The target is a bacterial OB-fold domain-containing protein.

Target sequence: MPAEDSAEKPLIQLREILSQTAEKGDATISGVVIKRISPGNYLIHDGTGTLEVDIPHHKLPPGGLLPHTPIRLQGVIQHDGNESLEIDVDTIHWSF

Starting minibinder sequence: SEESEAKAKAEVEKLIKDMEKALNEDKIDKDVGINFIAQMHEILKKNIKMYKLLREKLEKLKEKADSEKKREFLRKMIKAAEAMFIDLQQ

Computed backbone of the complex, before any changes:
Amino acid sequence: MPAEDSAEKPLIQLREILSQTAEKGDATISGVVIKRISPGNYLIHDGTGTLEVDIPHHKLPPGGLLPHTPIRLQGVIQHDGNESLEIDVDTIHWSF
Amino acid sequence: SEESEAKAKAEVEKLIKDMEKALNEDKIDKDVGINFIAQMHEILKKNIKMYKLLREKLEKLKEKADSEKKREFLRKMIKAAEAMFIDLQQ
């Protein structure tokens, strides 16, 4: 499956965000949902770390995210106002 | 208990056979994946020790897979099982 002109944002490991070493800008994360912590807030795991991520309801796939499902999310790594890095999610899909 | 463990092992074996059938019939898709994940979760909630057996069986299915699509699907199921194991240990 090729050739996609889909957003080819660089693949980033969660460890890079957690350790504050990721470059700001476009990013892709490939991982799994562990669980929903609260409305709009999800715990994501990719093998290098675990991160809480805000995902507004309108960006969720139909039916929402199920625990332990593989996902691919894309967004922008930026500062959250306290100089900590976060990812601002643009899109998220189940990635079976 | 020994009876509870034997039942859990039988559930793992049935689940793996169902996945093998889906793979052999080339019928893997999102719905198959979601259902498989839900069933793994039910088994592991009742007996977390089954994680090792479940992972071993999935790795063997992946080794036997005859296409990259099937191998990638199974890698995702293995990662889902790993996430369940991490979640349930907390």

Nothing here is measured; every structure and every effect on binding is a model's prediction.

## Round 1

Does the binder's p.His41Arg variant bind more tightly than the starting design?

Yes, it is predicted to bind far more tightly, and it becomes the parent, the design on which further swaps are made. In helix 2, His41 simply rests against target His68. Arginine keeps that contact and hydrogen-bonds to both His68 and the target's Pro67 backbone, probably thanks to its longer reach, although binder Lys76 loses a bond to target Phe96.

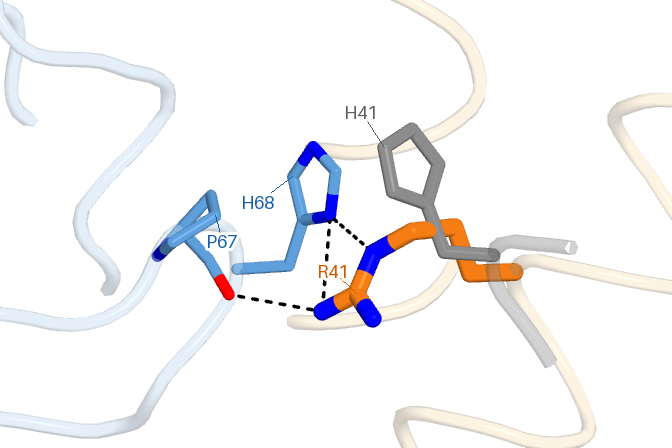
The p.His41Arg swap near Pro67 and His68, with the old side chain gray, the new one orange and target residues blue. These views use one predicted model apiece and draw its polar contacts as dashes; only those that persist from model to model count as bonds in the text.

## Round 2

How does binding shift, if at all, with p.Ile37His + p.Arg41Glu + p.Lys79Tyr + p.Ala80Ile?

Predicted binding shifts sharply downward, so the parent stays. These swaps replace Arg41 with an acid and make position 37, which lay against target His68, Thr69, Pro70 and Phe96, more polar. No reliable complex emerges, and no single swap can be blamed.

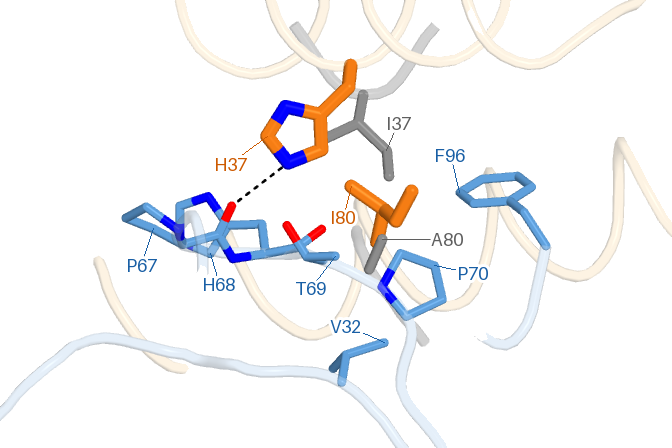
The p.Ile37His + p.Ala80Ile swaps near target Val32, His68, Pro70 and Phe96.

## Round 3

Suppose someone makes p.Asp29Thr. Is that an upgrade for binding?

No, the prediction is more of a wash, and the swap is dropped. This loop aspartate has no lasting target contact, and threonine only grazes target Phe96.

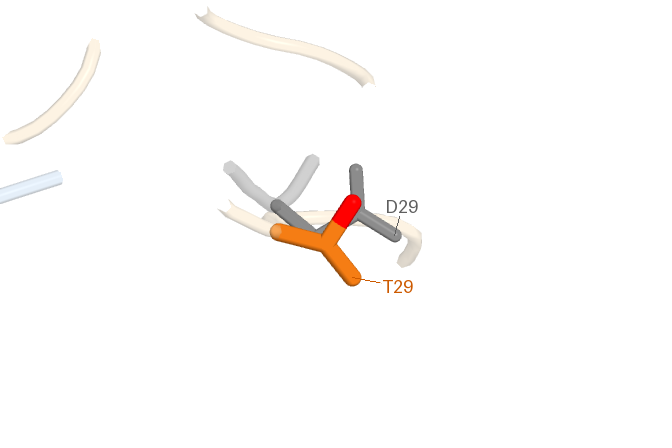
The p.Asp29Thr swap, with no target residue close enough to draw.

## Round 4

Is p.Met84Trp a help, a hindrance, or neither?

A large predicted hindrance, so it is discarded. Met84, in helix 4, leans on target His68. With tryptophan the binder cannot be placed confidently, perhaps because the rigid rings need more room than flexible methionine.

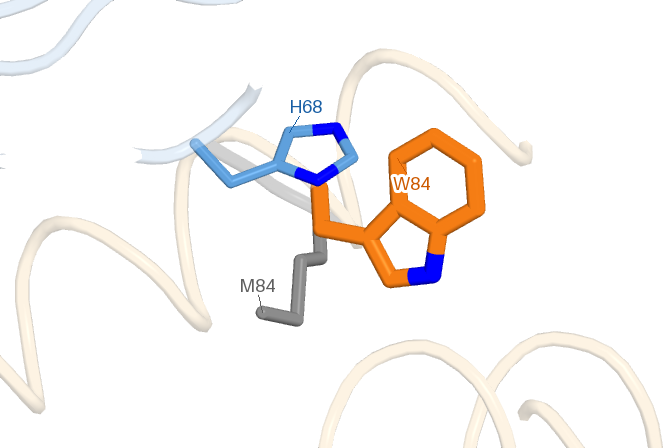
The p.Met84Trp variant laid onto the parent's pose, beside target His68.

## Round 5

Is p.Lys79Leu likely to harm binding?

No, a large benefit is predicted, and this becomes the parent. Lys79, in helix 4, touches target Asp46 and hydrogen-bonds to the target's Ser30 backbone. Leucine instead nestles against target Gly31, Val32, His45 and Asp46, while binder Arg75 gains a bond to Ser30. This patch seems to reward nonpolar packing.

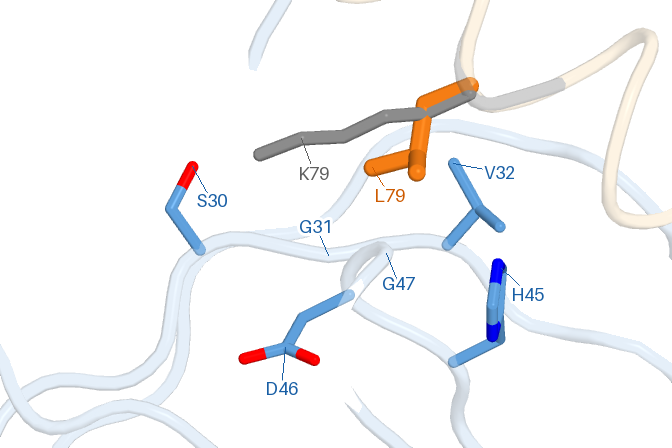
The p.Lys79Leu swap near target Ser30, Gly31, Val32, His45 and Asp46.

## Round 6

Does p.Gly33Asn + p.Lys76Ala + p.Leu79Ala + p.Ala80Ser bind more tightly than the parent?

No, predicted binding is far weaker, and the parent stands. Ala76 loses lysine's contacts with target Ser95 and Phe96, and Ala79 scarcely reaches target Val32. Ser80 gains a hydrogen bond to the target's His68 backbone, while position 33 still just brushes Phe96. Trimming two interface side chains plausibly outweighs that gain, though neither is tested alone.

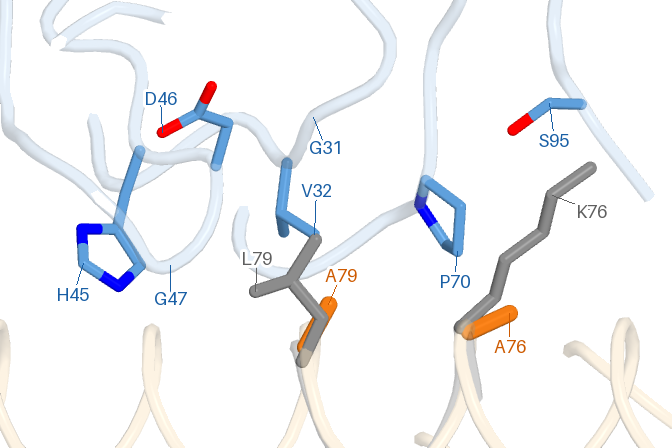
The p.Lys76Ala + p.Leu79Ala swaps near target Val32, His45, Pro70 and Ser95.

## Round 7

Which way, if any, does p.Met84Glu shift binding?

Steeply downward in the model, so methionine stays. Glutamate keeps the contact with target His68 and adds a hydrogen bond to it, but binder Arg41, Ile37 and Ile86 lose contacts with target Pro67, Pro70 and Ile34, respectively. Together with the tryptophan result, this suggests the site prefers something flexible and uncharged.

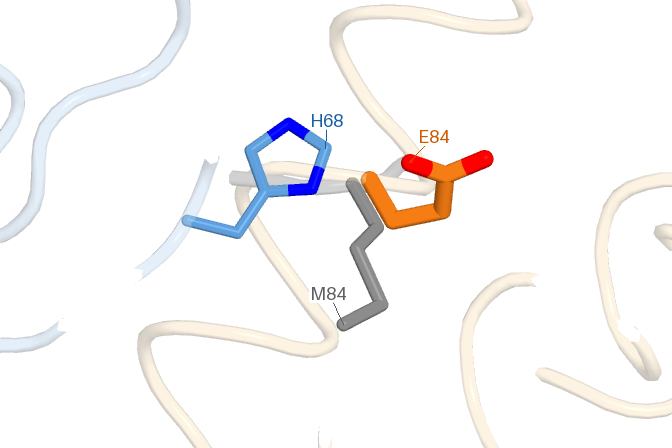
The p.Met84Glu swap beside target His68.

## Round 8

Would swapping in p.Asn24Glu be an upgrade?

No, it is a predicted wash and is left out. Neither side chain at this helix 1 position steadily touches the target.

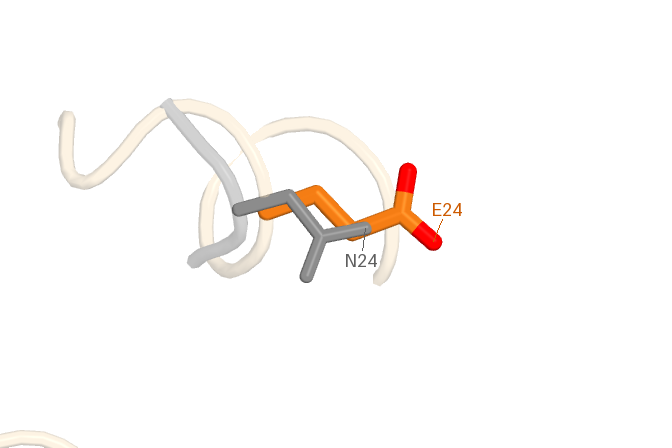
The p.Asn24Glu swap, with no target residue nearby.

## Round 9

What is the verdict on p.Ile86Lys: help, hindrance, or neither?

A predicted hindrance, so isoleucine remains. In helix 4, Ile86 covers target Ile34 and His45, whereas lysine keeps only Ile34. Binder Ala83 gains contacts, but apparently not enough to offset the lost nonpolar cover.

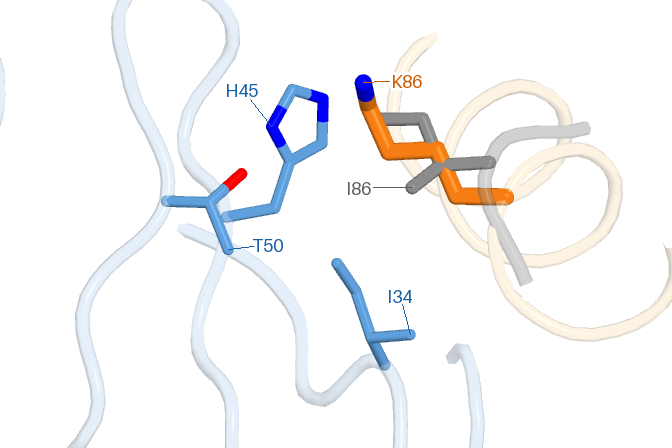
The p.Ile86Lys swap near target Ile34, His45 and Thr50.

## Round 10

Is p.Ala83Ile likely to be harmful?

Yes, it is predicted to be very harmful and is dropped. Ala83, in helix 4, sits on target Val32. Isoleucine also reaches target His45 and Asp46, but binder Leu79 loses His45 and binder Arg75 loses target Ser30. The branched side chain may crowd its neighbours.

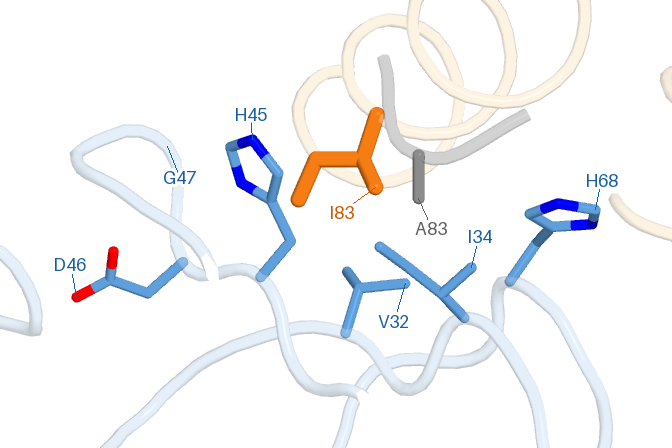
The p.Ala83Ile swap near target Val32, His45 and Asp46.

## Round 11

Does the p.Lys30Ile variant bind more tightly than the parent?

No, modelled binding is weaker, so lysine stays. Both side chains lie against target Trp94 and Phe96 from helix 2, so the contacts do not explain the loss.

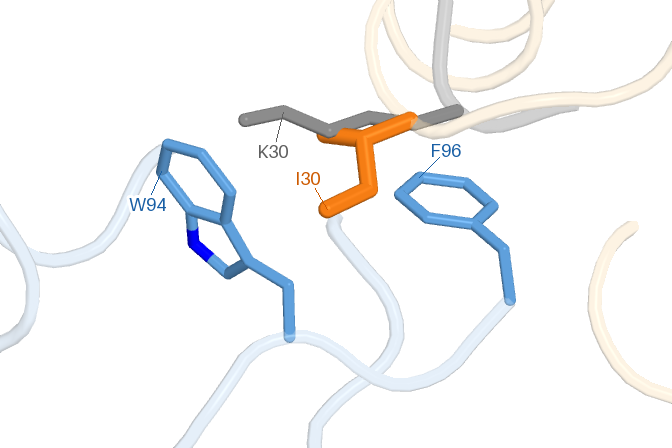
The p.Lys30Ile swap beside target Trp94 and Phe96.

## Round 12

How, if at all, does binding shift with p.Arg75Ser?

Predicted binding hardly shifts, and the parent is kept. Serine gives up arginine's hydrogen bond from helix 4 to target Ser30, which suggests that bond contributes little.

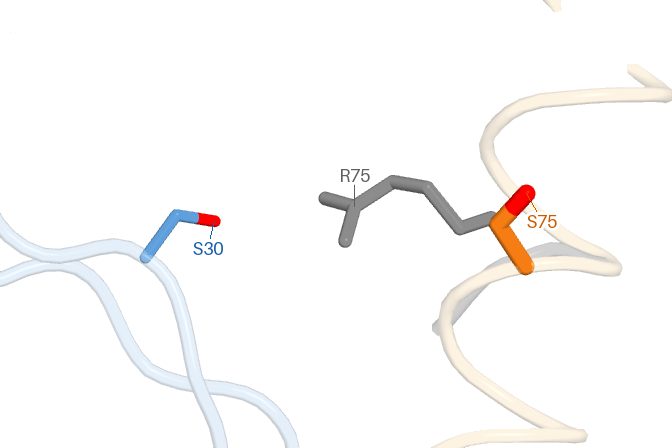
The p.Arg75Ser swap beside target Ser30.

## Round 13

Suppose the swaps are p.Ile34Leu + p.Arg55Lys + p.Ala80Val + p.Asp87His. Is that an upgrade?

Yes, a predicted upgrade, and all four enter the parent. In helix 4, Val80 fits against target Val32, His68 and Pro70, where alanine made only glancing contact. His87 keeps aspartate's contacts with target Ile34 and His68, adding a hydrogen bond to that isoleucine's backbone and packing against target Lys35 and Pro67. Binder position 34 still touches target Phe96, and position 55 stays off the interface. Fuller packing at 80 and 87 may outweigh losses elsewhere, including Arg41's bond to Pro67, but no swap is isolated.

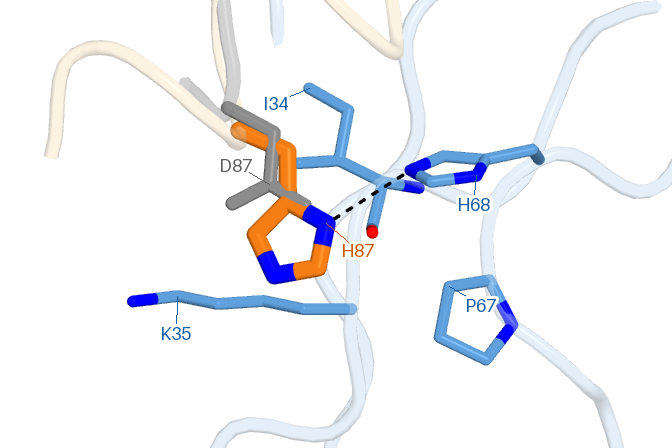
The p.Asp87His swap near target Ile34, Lys35, Pro67 and His68.

## Round 14

Does p.Gln89Asn help, hinder, or do neither?

Neither, really, according to the model, so glutamine stays. Late in helix 4, neither amide holds a target contact.

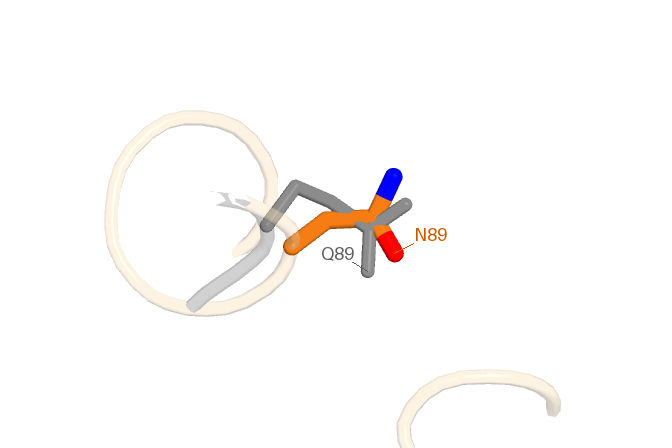
The p.Gln89Asn swap, with no target residue in range.

## Round 15

Is p.Ala81Val likely to hurt binding?

No, it is predicted to be neutral and is not retained. This helix 4 position has no steady target contact either way, and contact changes elsewhere have little net effect.

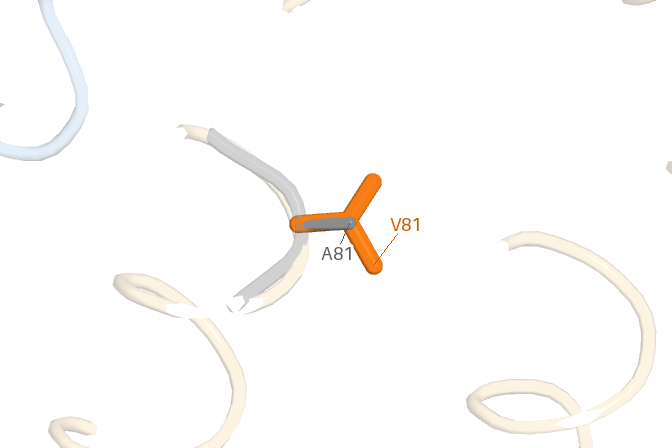
The p.Ala81Val swap, with no target residue near enough to show.

## Round 16

Does p.Lys30Tyr + p.Lys76Met + p.Ala83Leu + p.Ile86Gln bind more tightly than the parent?

No, computed binding is far weaker, and the parent stands. Tyr30, Met76 and Leu83 touch more of the target, but position 76 loses its hydrogen bonds to target Ser95, and position 86 leaves target Ile34 and His45. The binder shifts, its Leu34 and Ile37 leaving target Phe96 and its Arg41 losing the bond to target His68. The new contacts apparently cannot replace the old, though no one swap can be singled out.

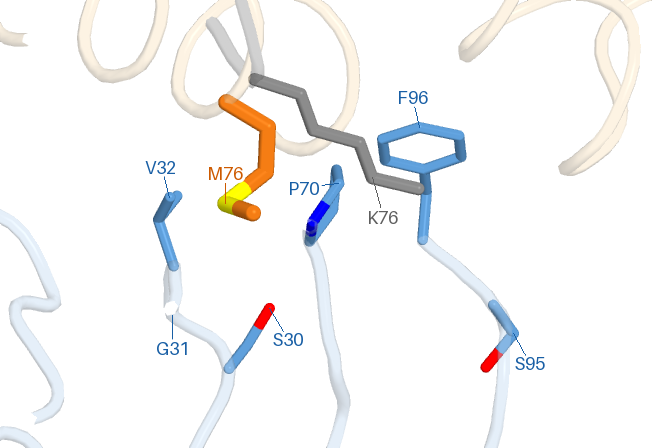
The p.Lys76Met swap near target Gly31, Val32, Pro70, Ser95 and Phe96.

## What the predictions favor

The best design carries p.Ile34Leu + p.His41Arg + p.Arg55Lys + p.Lys79Leu + p.Ala80Val + p.Asp87His. It is predicted to bind far better than the start, with a confidently modelled interface.

Final sequence: SEESEAKAKAEVEKLIKDMEKALNEDKIDKDVGLNFIAQMREILKKNIKMYKLLKEKLEKLKEKADSEKKREFLRKMILVAEAMFIHLQQ

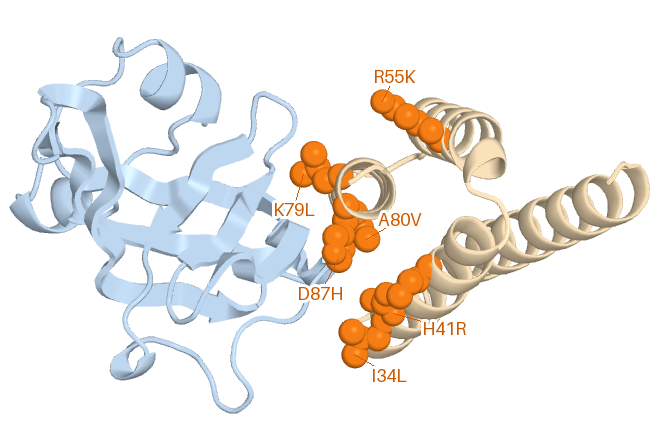
The final complex, with the target pale blue, the binder pale orange and side chains that differ from the start as orange spheres.

Binder helices 2 and 4 carry the interface. The predictions most clearly favor arginine at 41, hydrogen-bonding to target His68, and nonpolar leucine at 79, beside target Asp46. They also favor lysine at 30, small alanine at 83, flexible methionine at 84 and nonpolar isoleucine at 86. With evidence only from combined swaps, they lean toward aliphatic residues at 34 and 37 over target Phe96, lysine at 76 bonding to target Ser95, valine at 80 and histidine at 87.

The predictions argue against bulk at 83, a large ring or an acid at 84, and lysine at 86, and against gaining new contacts at the expense of those already holding the helices in place.